A site made of an exposed β-strand beside a helix poses a mixed chemical problem. The strand offers backbone groups that need hydrogen-bond partners, with charged and polar side chains on one face. Its other face joins the helix in a largely hydrophobic surface. The target here, a sensor histidine kinase from Actinomycetes, presents such a site to a 78-residue minibinder.

Target sequence: MSPCRAPPTETTAYFVVAEALTNVVKHAGARRARVQVDLEGDDLITEVRDDGVGGADPTLGTGLVGLLDRLDAAEGSLAITSPRGIGTTVRATLPCGPGPRGNAGT

Starting binder sequence: PPRARLTIELEFDPDDDDGEITEITVGYGASPDVPKEDLLRALRIFVRIVPSVFGDPEDIEKVEKEVEKLEKEIKEAQ

Backbone model:
């Protein structure tokens, strides 16, 4: 059984969740937040969702901008949706499959 | 459906800009092929982020206590 949380993936997921949740606590004015971590197939998917004010700008010089390089290094992706008045969802998808398997993906 | 899912839900006092936590729900689910140690490691990661996220010591303690309770349940369920 391969570890699904290799060190770069695990570290990156940790920083995404921590930064997103910090934004909820300090900025969102939310009544609710959900942190969800899924292992789906060979992907690690983290999601932090709140029902706060929305309108988040990922370019606030926050850790979310700095996390883009980490996500790229882990071959992951980051999706942020933050409609004003609805809330913010920060979702990261990171591959954590078993070692190299295919050569068709390059 | 995911092979494993960890969920932490938090409710806050909407009138407090620093956000007092009023309720915490922590849950998990996993297929039998997912090792318990992977779930425990995920919970330990959540425990480590709590102090960097929450400023109020009472909120930190609330979250840590609920996560540690689930960690014990997973550990003892063998």
């Amino acid at each position: 059984m391969s570890p699904c949380r290799a060190p770069p993936t695990e570290t990156t997921a940790y920083f995404v969740v921590a930064e997103a949740l910090t934004n909820v606590v300090k900025h969102a004015g939310a009544r609710r937040a959900r942190v969800q971590v899924d292992l789906e197939g060979d992907d690690l998917i983290t999601e932090v969702r709140d029902d706060g004010v929305g309108g988040a700008d990922p370019t606030l010089g926050t850790g979310l901008v700095g996390l883009l390089d980490r996500l790229d290094a882990a071959e992951g992706s980051l999706a942020i949706t933050s409609p004003r008045g609805i809330g913010t969802t920060v979702r990261a998808t990171l591959p954590c499959g078993p070692g190299p398997r295919g050569n068709a993906g390059t | 459906p995911p092979r494993a899912r960890l969920t932490i839900e938090l409710e806050f006092d909407p009138d407090d800009d620093d956000g007092e936590i009023t309720e915490i729900t922590v849950g998990y689910g996993a297929s039998p092929d997912v090792p318990k140690e992977d779930l425990l490691r995920a919970l330990r990661i959540f425990v480590r982020i709590v102090p960097s996220v929450f400023g109020d010591p009472e909120d930190i303690e609330k979250v840590e206590k609920e996560v540690e309770k689930l960690e014990k349940e997973i550990k003892e369920a063998q």

All structures and effects described here are computational predictions, not measurements.

At the start, the binder's first strand pairs with the target backbone from Arg31 to Leu39, and its first helix lies against target residues including Tyr14, Val17, Ala18 and Leu21. Each step changes the working design, meaning the best one so far, and is compared with it. Changes are carried forward only when they improve on that design.

## Step 1: R3A

R3A is predicted to weaken binding. Binder Arg3, at the beginning of the first strand, rests against target Leu39 and hydrogen-bonds to the backbone of target Gly41. Alanine keeps the backbone pairing with Leu39 but loses both of those other contacts, probably because a methyl group cannot reach far enough. The working design keeps its arginine.

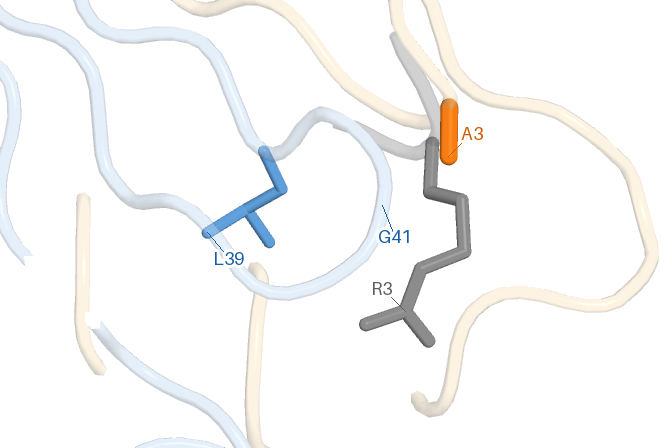
R3A near target Leu39 and Gly41, with the old side chain in gray, the new one in orange and target residues in blue. In every panel, a dashed line is a polar contact in that particular model; only those that persist from model to model count as bonds in the text.

## Step 2: R5L+D38W

With R5L+D38W, the modelled interaction gets weaker. On the binder strand, Leu5 still lies against target Gln36 and Asp38, but it cannot form the salt bridge that Arg5 makes with that aspartate. On the binder helix, position 38 goes from having no steady partner to touching target Pro3 and Leu39. Binder Arg3 also loses its backbone pairing, though it gains a salt bridge to target Asp38. The losses may outweigh the gains, but the two changes cannot be judged separately. Neither is kept.

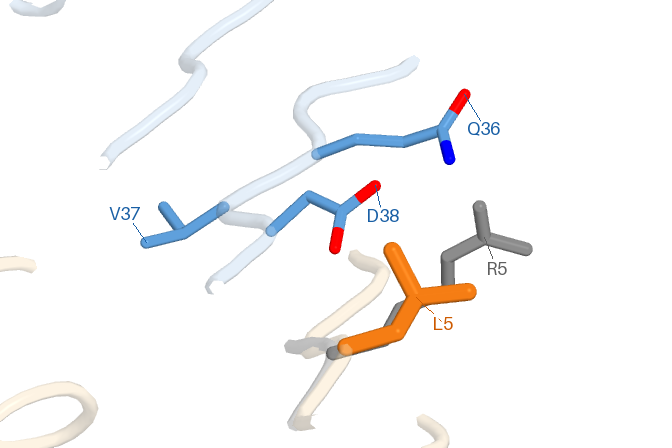
R5L beside target Gln36, Val37 and Asp38.

## Step 3: L10D+R41Q

L10D+R41Q is predicted to destabilize the complex greatly. Binder Asp10 retains the strand's backbone bond to target Ala33, but puts a charge near a hydrophobic surface, where shedding water is likely to be costly. In the binder helix, Gln41 replaces a salt bridge to target Glu10 with a hydrogen bond and meets target Pro3 and Cys4. Binder Phe46, Ile49 and Val53 all lose hydrophobic contacts. Either change could be responsible, and both are dropped.

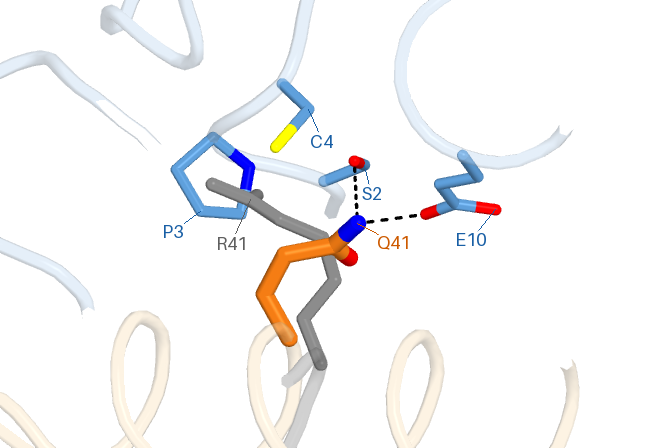
R41Q with target Ser2, Pro3, Cys4 and Glu10, the old binder overlaid on the new pose.

## Step 4: P35M+A42I

P35M+A42I leaves predicted binding about the same. Binder position 35, in a loop, has no lasting target contact with either residue. Ile42 reaches from the binder helix to target Val37, Leu39 and Leu44, which alanine does not. Such hydrophobic contact usually helps, but binder Arg41 also comes close to target Arg5, and repulsion between them may offset it. The starting sequence remains the working design.

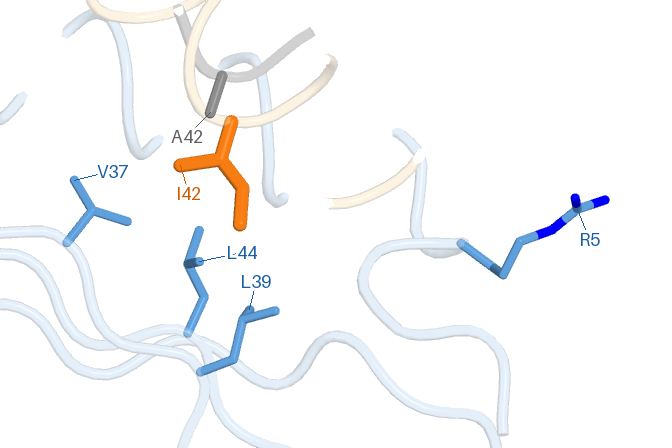
A42I among target Arg5, Val37, Leu39 and Leu44.

## Step 5: V53L

The modelled interaction weakens with V53L. Leucine touches the same target residues as valine, Ala18 and Leu21, while further back along the binder helix Ile49 loses target Ala18 and Arg41 loses its salt bridge to target Glu10. A plausible reading is that the longer side chain disturbs how the whole helix sits. Valine stays.

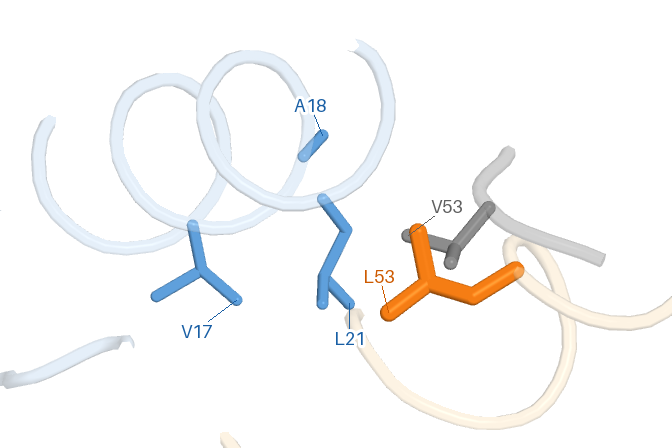
V53L against target Val17, Ala18 and Leu21, with the old binder superimposed on the new pose.

## Step 6: L6K+L10Y

L6K+L10Y is predicted to weaken binding severely. The original leucines on the binder strand make backbone hydrogen bonds with target Val37 and Ala33, whereas neither replacement holds a steady contact. The binder shifts, its Arg3 unpairs from target Leu39, and its Ile45 meets target Pro3 and Cys4. A charge and a bulky ring may fit poorly on this face of the strand, which would show how side chains can undo backbone pairing. The pair is discarded.

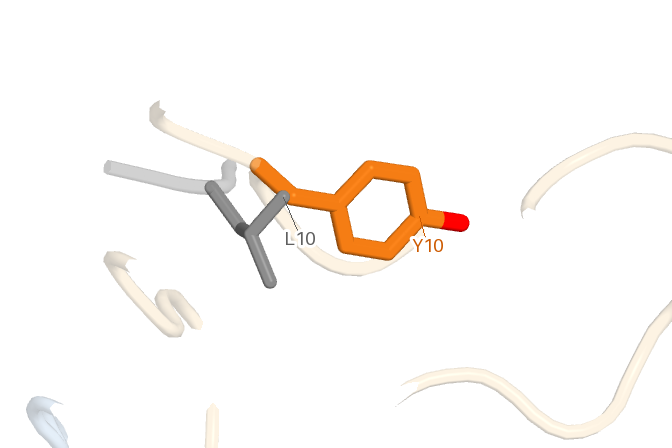
L10Y with the old binder overlaid on the new pose and no target residue near enough to draw.

## Step 7: L6K+D33V

A large predicted destabilization follows L6K+D33V. The binder can no longer be placed reliably on the target, so there are no new contacts to interpret. Beforehand, binder Leu6 pairs with target Val37, while binder Asp33 sits in a loop without a regular partner. Lys6 is common to this step and the previous one, which casts suspicion on a charge there, although it is not tested alone. The working design is unchanged.

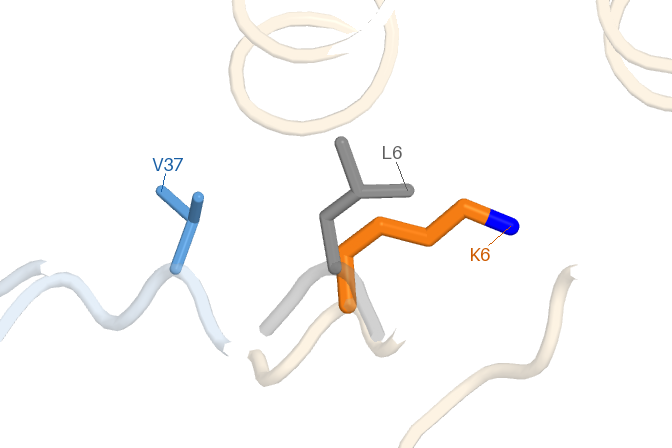
L6K shown with target Val37.

## Step 8: L10V

L10V makes little difference to the modelled interaction. The backbone bond to target Ala33 persists, binder Ile8 gains contact with target Val35, and binder Phe46 trades Val35 for target Ala13. Position 10 thus appears to accept a smaller aliphatic residue, in contrast to the pairs containing aspartate or tyrosine. With no gain, Leu10 remains.

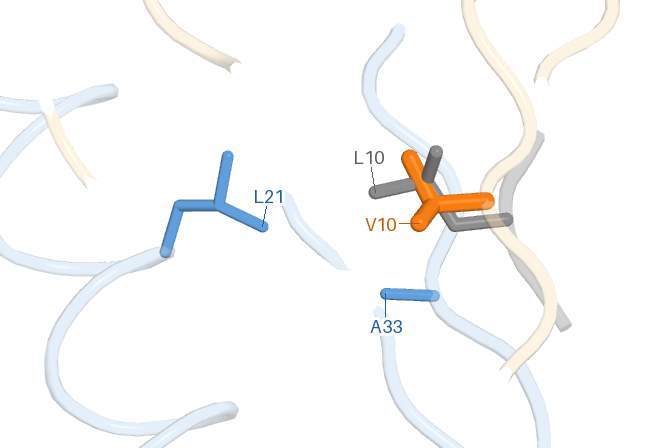
L10V near target Leu21 and Ala33.

## Step 9: L6I+E11Q

L6I+E11Q is predicted to stabilize the complex. Binder Ile6 keeps the backbone bond to target Val37, while Gln11 gives up a salt bridge to target Arg32 and only grazes that residue and Arg31. Other contacts rearrange: binder Pro1, Arg3 and Thr7 meet target Glu40, Asp38 and Gln36, respectively, and Arg3 loses its backbone pairing with target Leu39. Isoleucine's β-branched shape favors strands and may steady this one, but the gain cannot be assigned to either change alone. Both enter the working design.

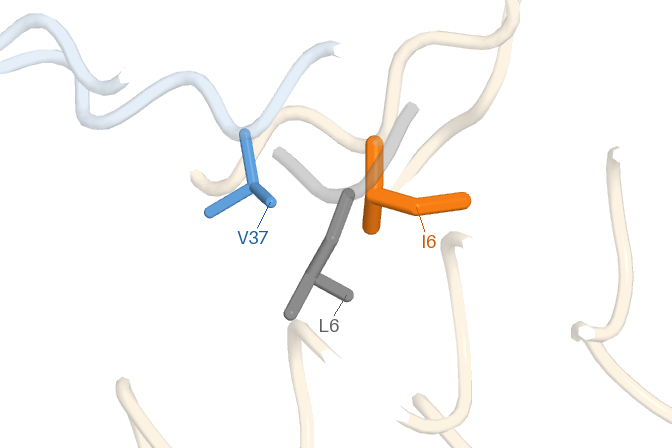
L6I next to target Val37.

## Step 10: R3E+R41Q

With R3E+R41Q, binding is predicted to weaken. Binder Glu3 restores the backbone pairing with target Leu39 and bonds to Gly41, but lies against the like-charged Glu40. Binder Arg41, which in the working design hydrogen-bonds to the backbone of target Pro3, Gly97 and Pro98, gives way to a glutamine that engages target Arg5 instead. The binder shifts, and its Thr7 and Ile8 lose side-chain contacts. Repulsion and lost anchoring may both contribute, and neither change is retained.

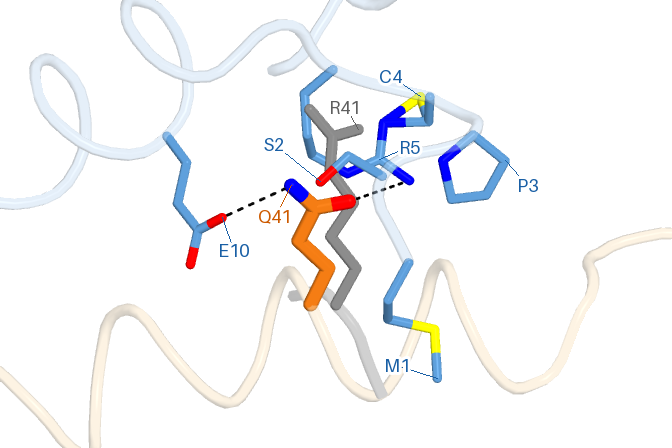
R41Q with target Met1 through Arg5 and Glu10, the old binder laid over the new pose.

## Step 11: D38P+I45M

D38P+I45M is predicted to destabilize the complex. Both changes lie in the binder's first helix. Ile45 nestles among target Pro3, Cys4, Leu39 and Leu44, whereas methionine contacts target Tyr14 as the binder moves. Pro38 touches target Pro3 but forfeits the aspartate's salt bridge to target Arg101. Leaving the hydrophobic cluster or losing the charge pair could each explain the result. Binder Asp38 and Ile45 stay.

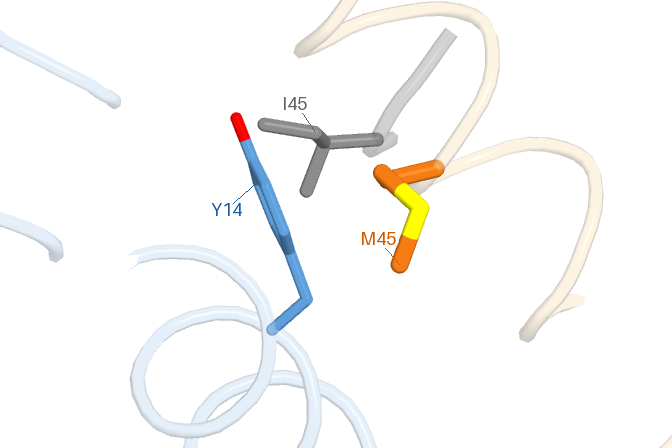
I45M beside target Tyr14, with the old binder superimposed on the new pose.

## Step 12: G19Y+R44K

The predicted stability of the complex holds level with G19Y+R44K. In a binder loop, Gly19 only brushes target Val25, while tyrosine lies against Val25, Gly29 and Ala30 and hydrogen-bonds to the backbone of the latter two. Binder helix position 44 skims target Pro3 as either arginine or lysine. The contacts do not explain why the larger footprint brings no benefit, and the pair is not adopted.

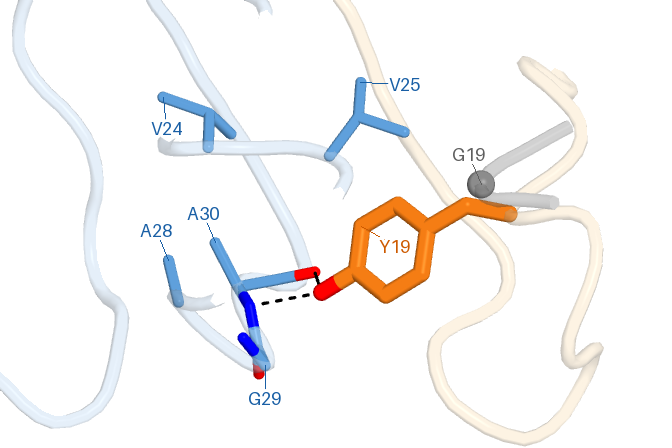
G19Y near target Val24, Val25, Ala28, Gly29 and Ala30.

## Step 13: R3Y

With R3Y, the modelled interaction gets stronger. Binder Arg3 lies against target Asp38, while tyrosine rests on target Glu40. Its broad ring may cover the aliphatic part of the glutamate while leaving the hydroxyl exposed to water. That reading fits the earlier variants, since alanine offers little surface and glutamate brings a like charge. Tyr3 joins Ile6 and Gln11 in the working design.

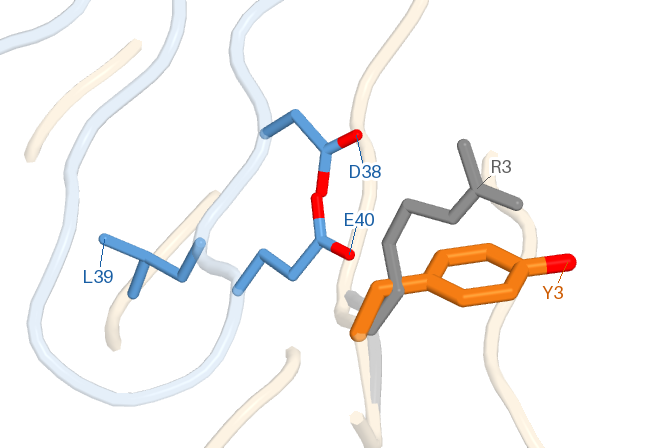
R3Y alongside target Asp38, Leu39 and Glu40.

## Step 14: I8V+D18P

I8V+D18P has no clear effect on predicted binding. On the binder strand, Val8 keeps the backbone bond to target Val35 but loses isoleucine's side-chain contact with it. Binder Val50 now touches Val35 and binder Leu10 settles against target Ala33, which may compensate. Binder loop position 18 has no steady target contact before or after. The working design stays as it is.

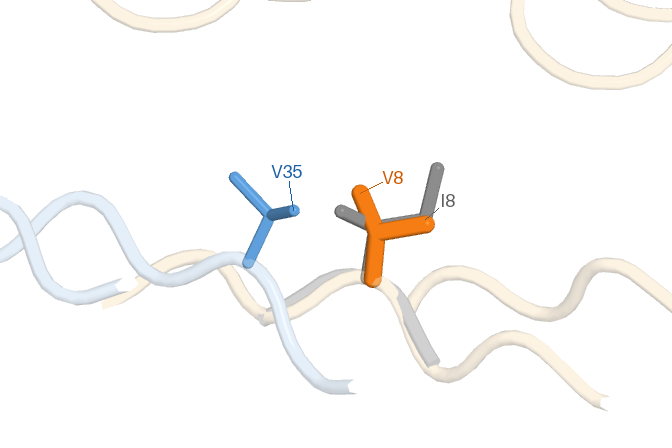
I8V opposite target Val35.

## Step 15: I8V+Y28F

I8V+Y28F is predicted to weaken binding. Binder Val8 again loses side-chain contact with target Val35, with similar adjustments nearby. Position 28, on the binder's second strand, has no lasting contact with the target as either tyrosine or phenylalanine, so the interface offers no clear explanation. The missing hydroxyl might matter within the binder's own fold, but that is conjecture. Both changes are set aside.

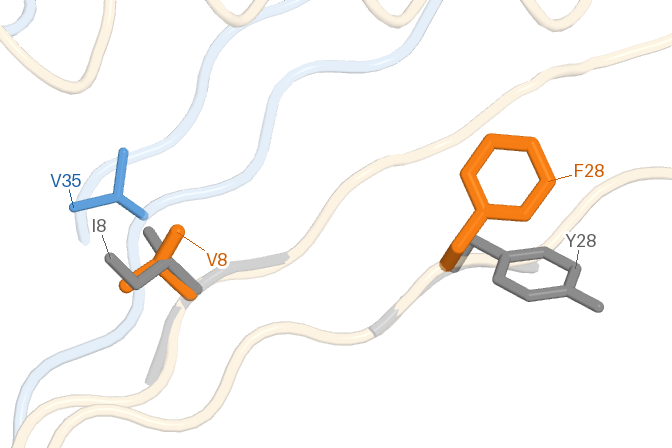
I8V+Y28F shown with target Val35.

## Step 16: D18P+A42I

The modelled interaction becomes much weaker with D18P+A42I. Binder Pro18 makes only glancing contact with target Val25. Binder Ala42 already touches target Leu39 in the working design, and isoleucine extends to Val37, but binder Pro1, Ile8 and Arg41 lose contacts with target Glu40, Val35 and Leu39, respectively. Each change has appeared in a neutral pair, so context seems to matter: perhaps the helix now has less room at position 42. Neither is carried forward.

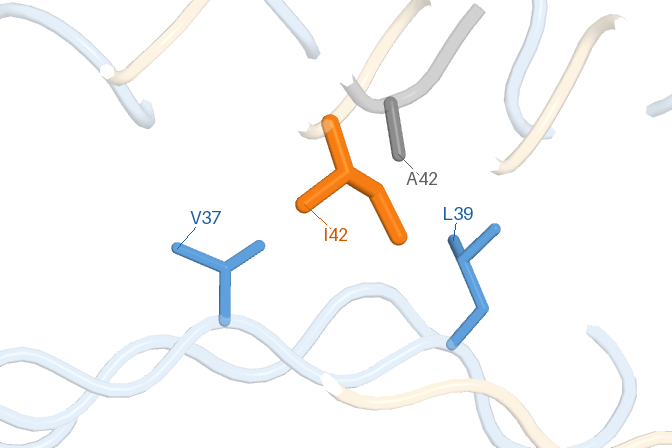
A42I with target Val37 and Leu39, the old binder overlaid on the new pose.

## Step 17: I8V+F46L

I8V+F46L is predicted to destabilize the complex markedly. Binder Val8 again gives up side-chain contact with target Val35, while Leu46 touches both Val35 and phenylalanine's partner, Val37. Along the binder helix, Ile45 leaves target Pro3 and Cys4, and Arg41 loses its bond to the Pro3 backbone. New salt bridges to target Glu10 and Arg34 do not rescue the design. Shrinking two hydrophobic side chains together may leave the helix poorly seated, and the pair is dropped.

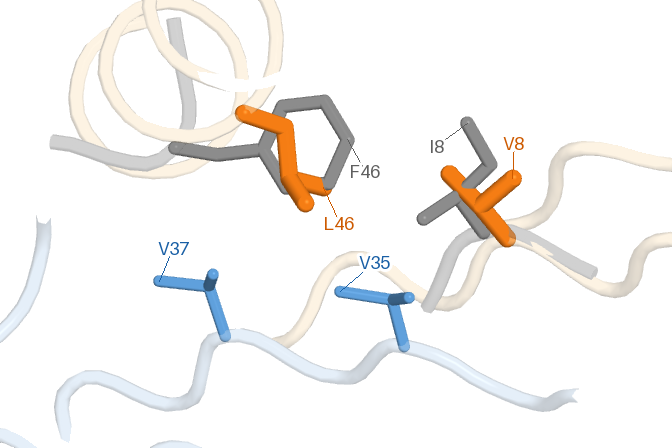
I8V+F46L near target Val35 and Val37.

## Step 18: P2N

Predicted binding is essentially unchanged by P2N. Binder Pro2 makes a backbone hydrogen bond with target Gly41, whereas asparagine only skirts target Leu39, Glu40 and Gly41. A bond so near the chain's end may be worth little, since water can readily replace it. Proline stays.

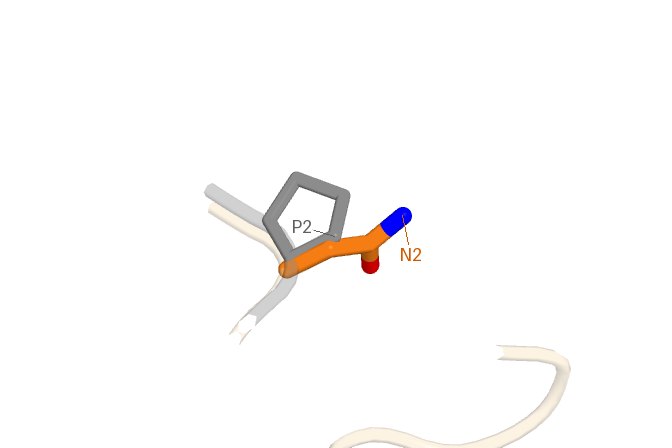
P2N, with no target residue close enough to be shown.

## Step 19: I8V+K72R

I8V+K72R leaves the modelled interaction about as strong as before. Binder Val8 keeps its backbone pairing with target Val35, and binder Val50 again picks up the side-chain contact that position 8 loses. Position 72, on the binder's second helix, stays positively charged and has no steady target partner. Neither change is adopted.

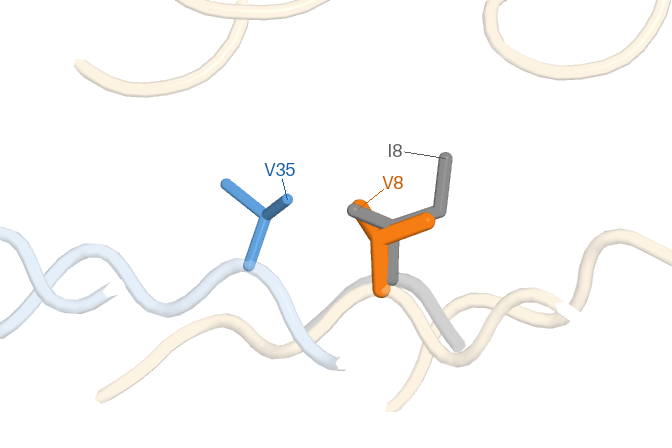
I8V beside target Val35.

## The resulting design

The best design overall is the one from step 13. It carries R3Y+L6I+E11Q and is predicted to bind more strongly than the starting design, with a confidently modelled interface.

Final binder sequence: PPYARITIELQFDPDDDDGEITEITVGYGASPDVPKEDLLRALRIFVRIVPSVFGDPEDIEKVEKEVEKLEKEIKEAQ

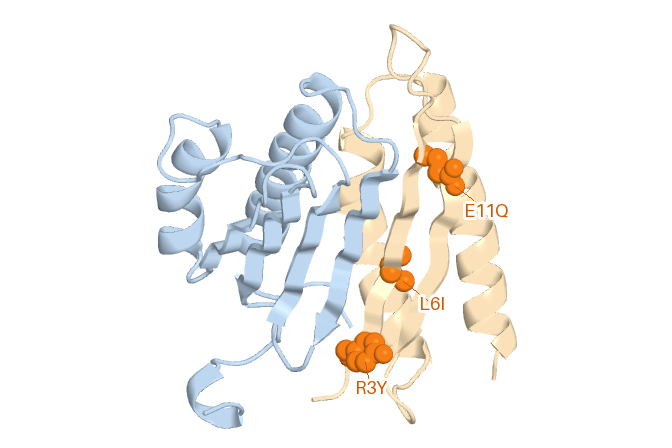
The whole final complex, with the target in pale blue, the binder in pale orange and the side chains changed by R3Y+L6I+E11Q as orange spheres.

The predictions favor a binder that extends the target's sheet, with binder positions 4, 6, 8, 10 and 12 pairing through their backbones with target Leu39, Val37, Val35, Ala33 and Arg31. Aliphatic side chains suit the middle of this strand: isoleucine at 6, introduced together with glutamine at 11, isoleucine at 8, where valine is sometimes tolerated, and leucine or valine at 10. Around them, binder Tyr3 covers target Glu40, Arg5 forms a salt bridge with target Asp38, Thr7 hydrogen-bonds to target Gln36, and Phe12 rests on target Val24.

On the binder helix, the favored side chains are hydrophobic and closely sized. Ala42, Ile45 and Phe46 meet the patch around target Val37 and Leu39, while Ile49 and Val53 lie on the target helix around Tyr14. Binder Arg41 and Arg48 add polar links to the backbone of target Pro3 and to target Glu10.

The predictions argue against alanine at binder position 3 and leucine at 53. With less certainty, because the changes come in pairs, they also disfavor a charge at 6 or 10, a bulky ring at 10, replacing Arg5, Arg41 or Ile45, and shrinking positions 8 and 46 together. Extra contacts alone, as at positions 19 and 42, bring no predicted gain in the pairs tried. What the predictions favor is a well-paired strand with a snugly fitted hydrophobic helix beside it.